# Editing a minibinder against a Teladorsagia circumcincta MSP domain protein

Our target is an MSP domain protein from Teladorsagia circumcincta.

Target sequence: MYIAGGIKLSASSLAWEPKKGQQVLKVTNNLKKKQAMKLKCSNNEMYKVNPVFAMLDVGKSLDIVISRTGGPVKPEKILVLTTPVGKSFFSKDYCTSFGNYNRF

Starting binder: NELENLTEEEIENEEFQDQDLENEETIAQLVKILVADIYEEEYEEAIKKGDKKKLRKIKKLMKKNRKKMKKKYKKDPKFRDEFLKKIMALFSLQ

Co-folded model of the target and the binder:
């Protein structure tokens, strides 16, 4: 368990038995801004994560369920990506630009 | 024989693949993130000023837009593809 730039993970690694199973990874946002989060895995056939995307409010924690489908155990990796919400990458026009009309 | 967690800086390579993006829970979260990114500055400004009327208006607009985008995502393949490209770009800009 460690803190990297204010995003805290409940574990830095997970150990598995060579069978079907589930474990929970807790992610905590200790930054000053709301974060959008995305998870990626080096072996999506063997490991499923839920949720794959999430928002994480300031000071809040989220449980990520990682499910193993089975097979032999070998080293794999999970990437936890975060970015601050409200970086203004998208304009309000995006909500309306594809044939949807909000009269605002 | 462990599953490890790494930062984006440590793992900028082709070995990582996106999980299945078609399930309902994923779609709901993607829509929530996109709409939040659009309105967050205005939302935070309204909180800072104590403007309760504007805050209620923003929350209402966000809810309305999430419903519209979720429906469009399911029904329009071109909208879905562009939507996913924009969401992925959000996480690629560091």
């Amino acid at each position: 368990m460690y803190i990297a730039g204010g995003i805290k993970l409940s574990a830095s690694s997970l150990a598995w038995e060579p069978k079907k199973g589930q474990q929970v990874l807790k992610v905590t946002n200790n930054l000053k801004k709301k974060q959008a989060m995305k998870l990626k895995c080096s072996n999506n056939e063997m490991y499923k994560v839920n949720p794959v995307f999430a928002m994480l409010d300031v000071g809040k924690s989220l449980d990520i369920v990682i499910s193993r489908t089975g097979g032999p155990v070998k080293p794999e990796k999970i990437l936890v990506l975060t970015t601050p919400v409200g970086k203004s990458f998208f304009s309000k026009d995006y909500c309306t630009s594809f044939g949807n009309y909000n009269r605002f | 024989n462990e599953l490890e967690n790494l930062t984006e800086e440590e793992i900028e390579n082709e070995e990582f693949q996106d999980q299945d993006l078609e399930n309902e829970e994923t779609i709901a979260q993607l829509v929530k993130i996109l709409v939040a990114d659009i309105y967050e500055e205005e939302y935070e400004e309204a909180i800072k000023k104590g403007d309760k009327k504007k805050l209620r208006k923003i929350k209402k607009l966000m809810k309305k837009n999430r419903k519209k985008m979720k429906k469009k995502y399911k029904k329009d393949p071109k909208f879905r593809d562009e939507f996913l490209k924009k969401i992925m770009a959000l996480f690629s800009l560091q």

Every structure and outcome here comes from a model's prediction, and none from an experiment.

## The binder's N-terminal loops

We begin with p.Glu4Leu and p.Leu61Trp, and predicted binding is unchanged from the template, our best design so far. In the binder's opening loop, Glu4 only grazes the target, whereas leucine nestles against target Ser13, Leu14, Leu25 and Ile78. On helix 3, Trp61 reaches target Cys95 and Phe104. The extra hydrophobic contact brings no evident benefit, so we keep the starting design.

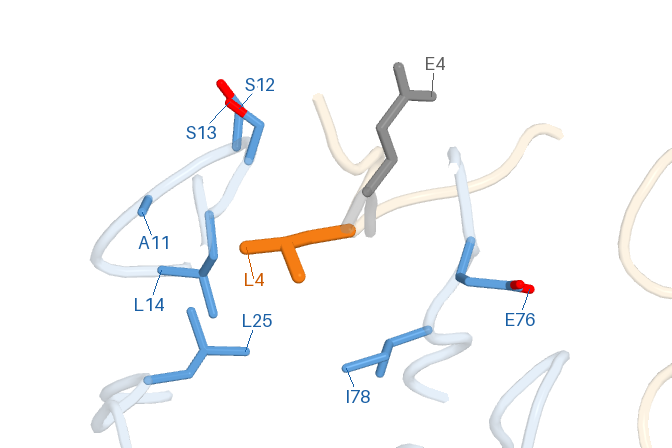
The edit p.Glu4Leu, with the old side chain in gray, the new in orange, and target residues including Leu14, Leu25 and Ile78 in blue. Throughout, dashed lines are the polar contacts of just the one model drawn; the text goes by what most predictions agree on, which may be fewer bonds.

Now take p.Leu6Phe with p.Gln19Thr, both in loops: the model finds this variant about as likely to bind. Position 6 moves from target Lys77 to Leu79. Gln19 hydrogen-bonds to target Asn44 and the Tyr47 backbone, while the shorter threonine keeps only a contact with target Val52. The contacts don't explain why this is tolerated. Neither edit is kept.

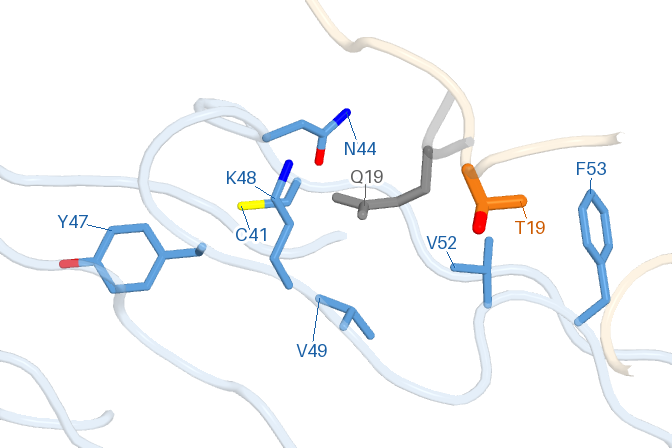
Here is p.Gln19Thr beside target Asn44, Tyr47 and Val52.

## Helices 2 and 4 and the flanking loops

With p.Ile33Trp, p.Ala36Leu and p.Phe91Tyr, we get a large predicted loss. In the template, binder Ile33 and Ala36 on helix 2 share target Met55, and Phe91 on helix 4 lies among target strand residues including Ala36, Lys38 and Phe53. The model cannot place the variant reliably, so we have no new contacts to read. All three side chains grow, which suggests crowding, but we can't single one out. The template stays.

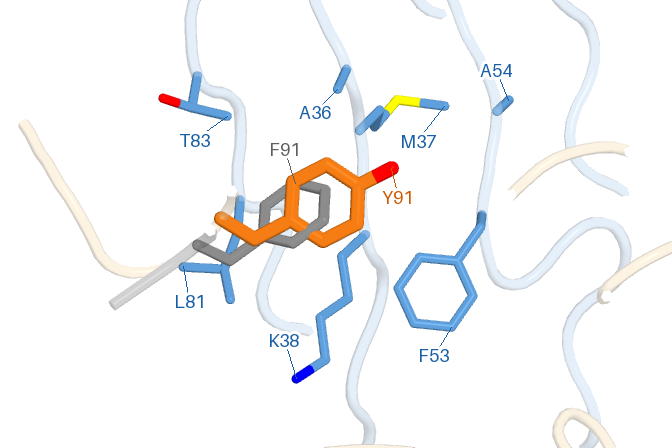
The edit p.Phe91Tyr, laid onto the template's pose, near target Ala36, Lys38, Phe53 and Leu81.

On helix 2, p.Leu34Phe and p.Ile38Leu leave expected binding where it is. The ring at 34 keeps target Phe90 and Tyr94 and adds Cys95 and Phe98. Position 38 trades target Phe90 and Ser91 for Cys95 and Tyr101. Binder Tyr39 and Asn65 lose contacts, perhaps offsetting the additions, and we set both edits aside.

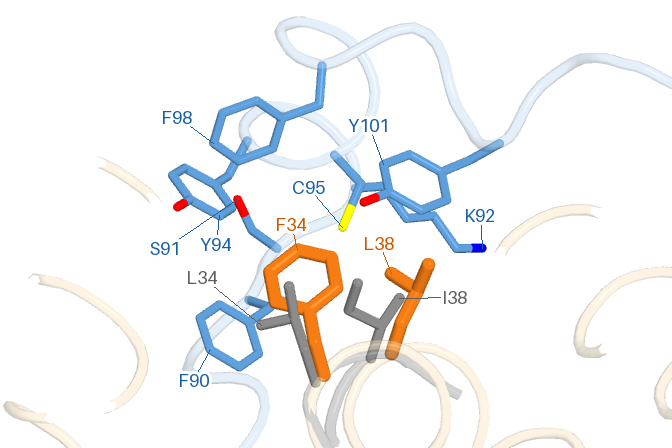
We see p.Ile38Leu and p.Leu34Phe with target Phe90, Lys92, Tyr94 and Cys95.

Pairing p.Glu4Met with p.Lys86Val makes no appreciable predicted difference. Methionine leans on target Ile78, which glutamate only skims. On helix 4, the short valine holds target Phe90 but gives up lysine's contact with target Tyr94. We keep the template.

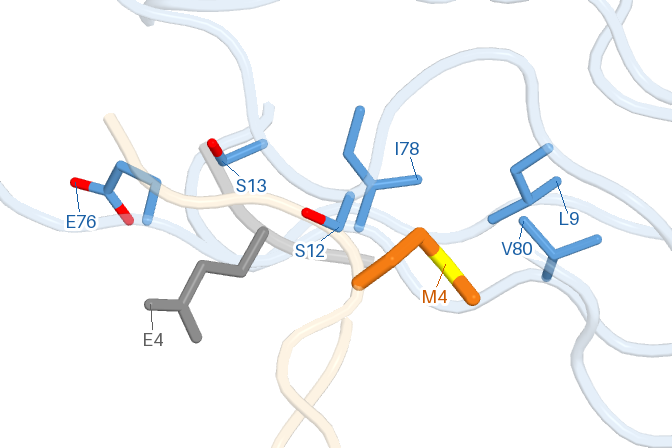
This is p.Glu4Met near target Ser13, Glu76 and Ile78.

The variant with p.Leu21Val and p.Met88Ile is expected to bind about equally well. Loop position 21 touches target Phe53 either way. On helix 4, Met88 rests against target Lys38 and Phe53, while the branched isoleucine finds no lasting partner. Those methionine contacts may be dispensable, but neither edit carries forward.

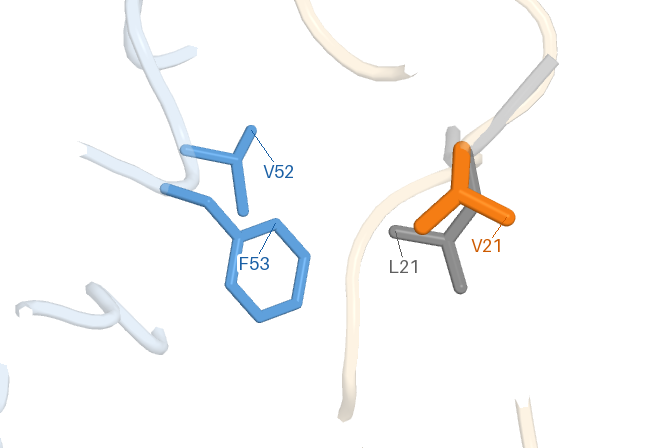
The edit p.Leu21Val is drawn with target Val52 and Phe53.

Next comes p.Leu30Met on helix 2, which is predicted to boost binding. Both side chains lie against target Phe53, but flexible, sulfur-containing methionine may fit the aromatic ring better. Elsewhere, binder Glu4 gains a salt bridge to target Lys77, and binder Gln19 a hydrogen bond to the backbone of target Val49. This becomes our template.

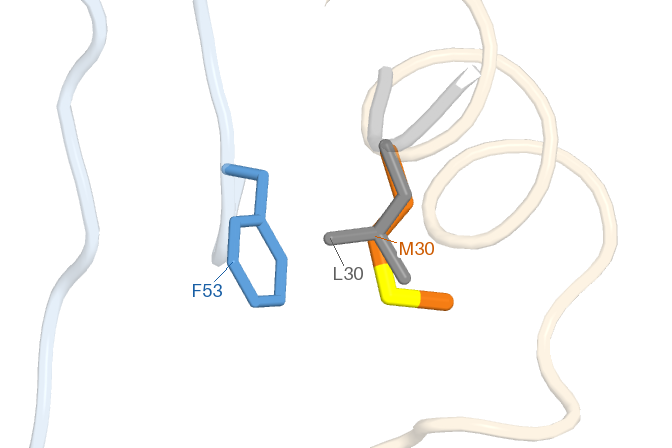
Here p.Leu30Met sits beside target Phe53.

Together, p.Glu15Gln, p.Asp37Glu and p.Ile87Val are neutral in the prediction. Loop position 15 stays at the fringe, and Val87 on helix 4 settles against target Phe53. On helix 2, Glu37 preserves aspartate's hydrogen bonds to target Gly86 and Ser88, loses the one to Lys87 and touches Val85. One acid seems to stand in for the other, and the template is unchanged.

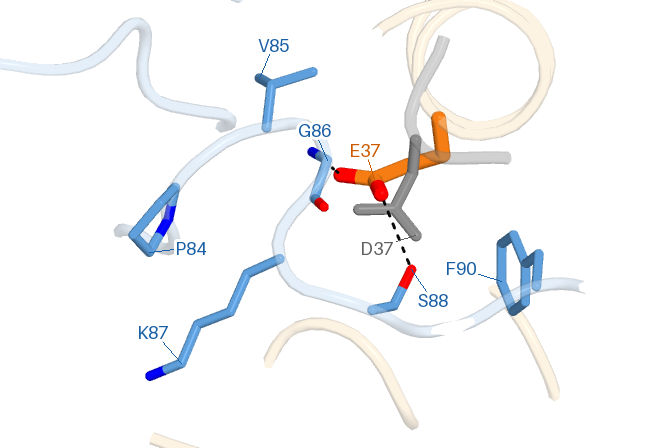
The edit p.Asp37Glu faces target Val85, Gly86, Lys87 and Ser88.

Combine p.Phe79Trp, p.Phe91Lys and p.Leu93Phe, and we expect a weaker binder. Position 79 keeps target Phe98. Lys91 leaves the site that Phe91 fills, around target Ala36, Lys38, Phe53 and Leu81, and the new Phe93 moves in from the binder's previously unengaged tail. This suggests that the site prefers a ring to a charge, and that filling it from another position has a cost. Binder Ile33 also loses target Met55. We drop all three edits.

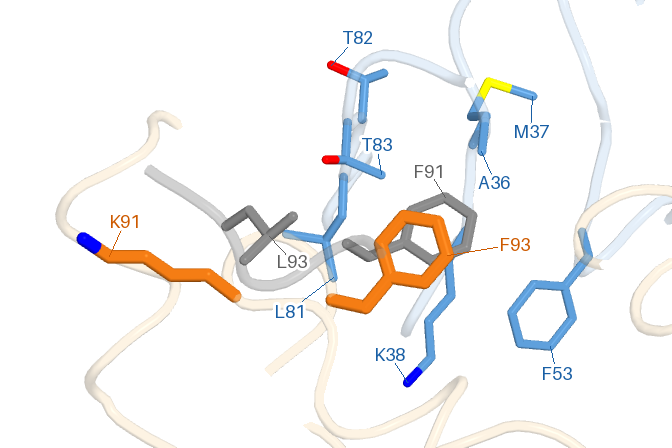
The edits p.Leu93Phe and p.Phe91Lys, with the old binder laid onto the new pose, near target Lys38, Phe53 and Leu81.

For p.Asp37Phe with p.Glu82Lys, the outcome is a predicted gain. Position 37 exchanges its hydrogen bonds for contact with target Ala36, Pro84, Val85 and Phe90, a nonpolar patch that plausibly suits a ring. On helix 4, Glu82 only brushes target Tyr94, whereas Lys82 and its neighbour Phe83 meet target Phe98. Either edit could be responsible, and both enter the template.

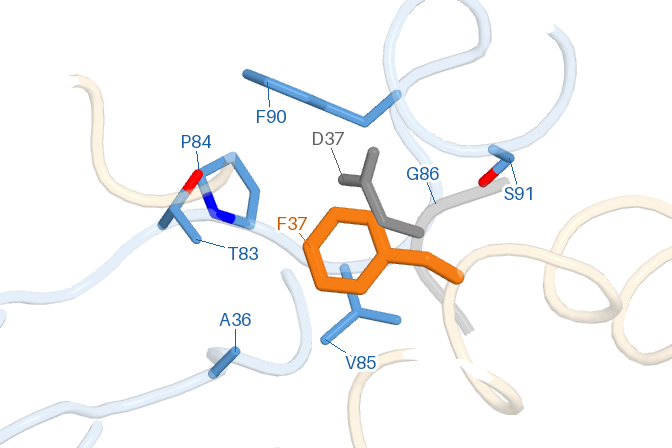
We see p.Asp37Phe among target Ala36, Pro84, Val85 and Phe90.

With p.Gln29Asn and p.Glu40Tyr on helix 2, the design is more likely to bind, by the model. The shorter Asn29 still touches target Phe53 and adds a hydrogen bond to its backbone. Tyr40 gives up a salt bridge to target Lys34 but stays over Val85 and Gly86. The binder shifts: its Glu41 pairs with target Lys87, and its Phe37 leaves target Ala36 and Pro84. The new polar contacts may contribute, though we can't divide the credit. We carry both edits forward.

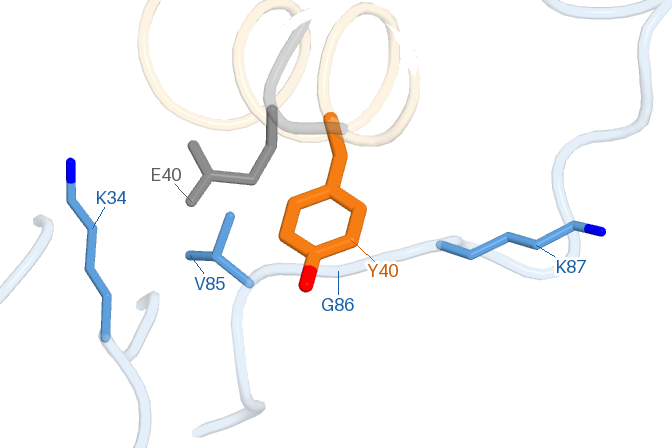
This is p.Glu40Tyr with target Lys34, Val85, Gly86 and Lys87.

## Helix 3 and the ends of the chain

On helix 3, p.Lys72Leu produces no predicted change. Neither side chain holds a contact with the target, so removing this charge probably matters little to the interface. The template stands.

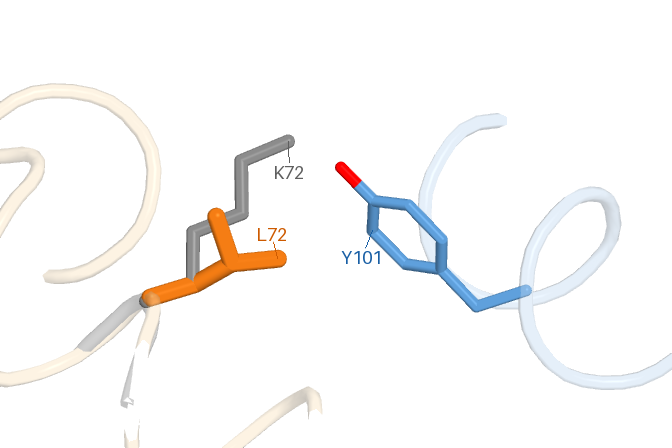
The edit p.Lys72Leu appears with target Tyr101.

Along the same helix, p.Asn65Asp leaves modelled binding level. Asparagine has no consistent target partner in this template, and the negatively charged aspartate finds none either. We retain Asn65.

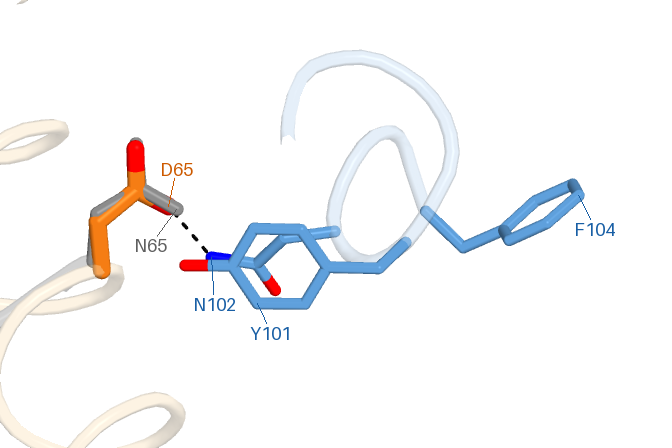
Here is p.Asn65Asp with target Tyr101, Asn102 and Phe104.

A variant carrying p.Met69Phe and p.Leu93Gly is expected to be neither stronger nor weaker. In this comparison, helix position 69 and tail position 93 lack stable target contacts before and after. The binder shifts and its Phe16 loses a backbone hydrogen bond with target Lys40, at no apparent cost. We adopt neither edit.

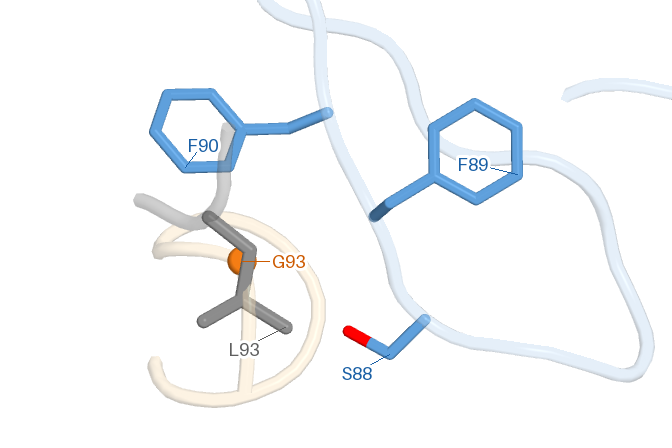
The edit p.Leu93Gly is shown with target Ser88, Phe89 and Phe90.

In the N-terminal loops, p.Asn1Ser, p.Glu4Met and p.Asp20Gly give what is expected to be a stronger binder. Yet none of the new residues engages the target steadily. Position 4 even loses its salt bridge to target Lys77, and position 20 its faint touch on target Val52. The binder repositions, and its Gln19 now lies against target Val49. Glycine might let that loop relax, but the contacts don't establish a cause. All three edits join the template.

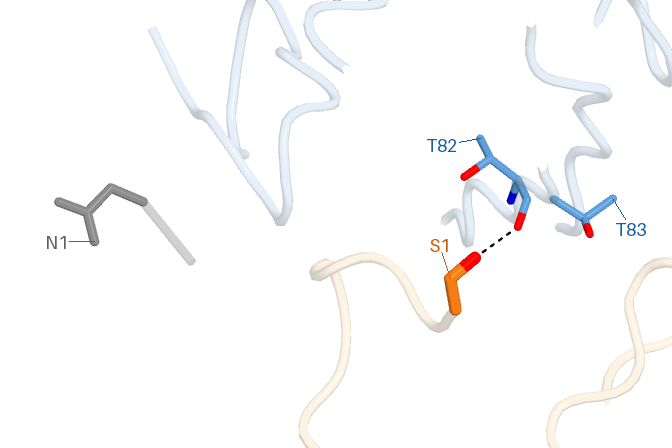
The edit p.Asn1Ser, with the old binder laid onto the new pose, alongside target Thr82 and Thr83.

Predicted binding holds steady under p.Glu42Gln and p.Leu61Met. Position 42 on helix 2 remains unengaged, and position 61 on helix 3 gains only a glancing contact with target Arg103. Little changes at the interface, and we leave the template alone.

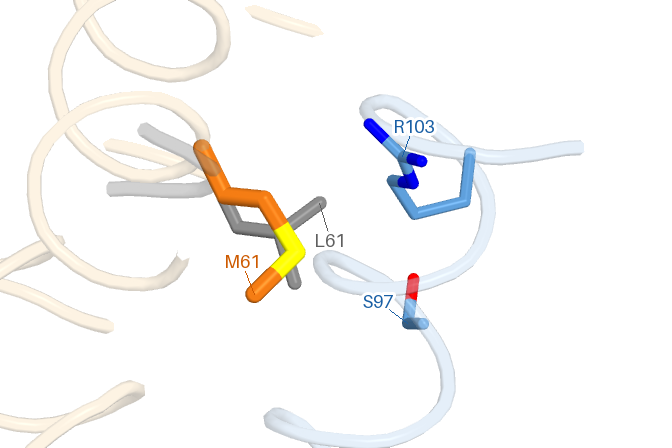
This is p.Leu61Met near target Ser97 and Arg103.

## The helical face over target Ala36 and Val85

Back on helix 2, p.Ile33Tyr is predicted to diminish binding sharply. Isoleucine fits against target Ala36, Phe53, Ala54 and Met55; tyrosine loses Ala54 and reaches Val85. Binder Thr26 also lets go of target Phe53, and binder Leu34 of target Phe90. This edit stands alone, so the loss is its own. A bulky ring probably disturbs a snug fit, which would agree with the earlier Trp33 variant. We keep isoleucine.

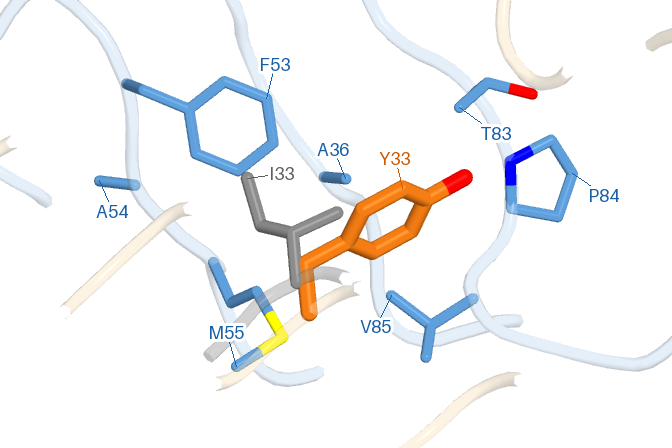
We see p.Ile33Tyr among target Ala36, Phe53, Ala54, Met55 and Val85.

With p.Phe37Asp, p.Tyr40Glu and p.Phe91Leu, the variant is far less likely to bind, by the model. Two edits restore the starting acids: Asp37 hydrogen-bonds to target Gly86 but loses Val85, while Glu40 touches both. Leu91 keeps most of phenylalanine's partners but falls short of target Leu81. Binder Leu34 and Lys86 both lose target Phe90. Removing three rings plausibly thins the packing, though no single edit can be blamed. The template stays.

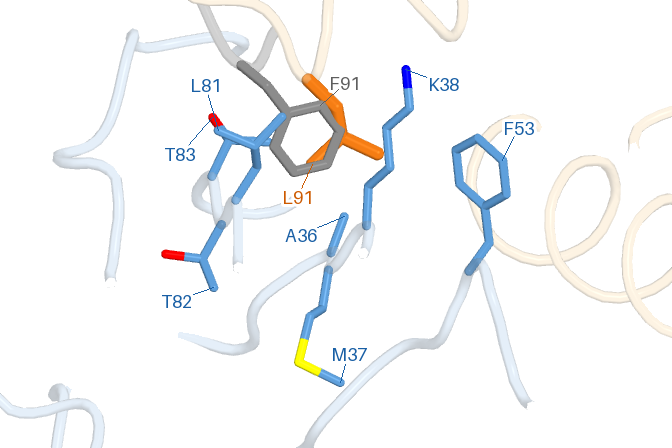
The edit p.Phe91Leu lies among target Ala36, Lys38, Phe53, Leu81 and Thr83.

## The whole interface

Our best design carries p.Asn1Ser, p.Glu4Met, p.Asp20Gly, p.Gln29Asn, p.Leu30Met, p.Asp37Phe, p.Glu40Tyr and p.Glu82Lys. It is expected to be a far stronger binder than the start, and its interface is modelled with confidence.

Final binder: SELMNLTEEEIENEEFQDQGLENEETIANMVKILVAFIYYEEYEEAIKKGDKKKLRKIKKLMKKNRKKMKKKYKKDPKFRDKFLKKIMALFSLQ

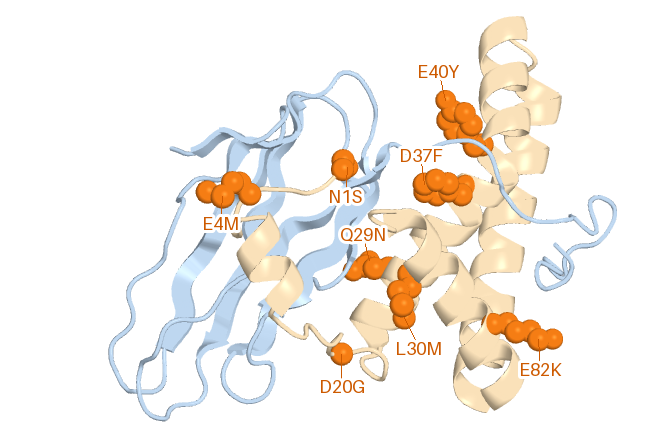
The final complex, with the target in pale blue, the binder in pale orange, and side chains that differ from the start as orange spheres.

So what does this target want? The predictions favor a closely fitted hydrophobic surface over target Ala36, Phe53 and Met55. On the binder, that means flexible methionine at 30, compact isoleucine at 33 and phenylalanine at 91. Single edits support the first two. Every variant replacing Phe91 shows a predicted loss, though always alongside other edits.

Over target Val85 and Gly86, the predictions favor aromatic residues at binder positions 37 and 40, which arrive together with Lys82 and Asn29, respectively. Polar contacts surround this core: binder Asn29 bonds to the backbone of target Phe53, binder Asp18 pairs with target Lys38, and binder Gln19 bonds to target Asn44, although threonine is tolerated at 19. Binder Phe16 spreads over target Lys40 to Ser42, Lys77 and Leu79, but no variant tests it.

The predictions argue against a large ring at 33, a charge at 91, and removing the rings at 37, 40 and 91 together. Adding hydrophobic bulk on helix 3 brings no predicted gain in the variants tried.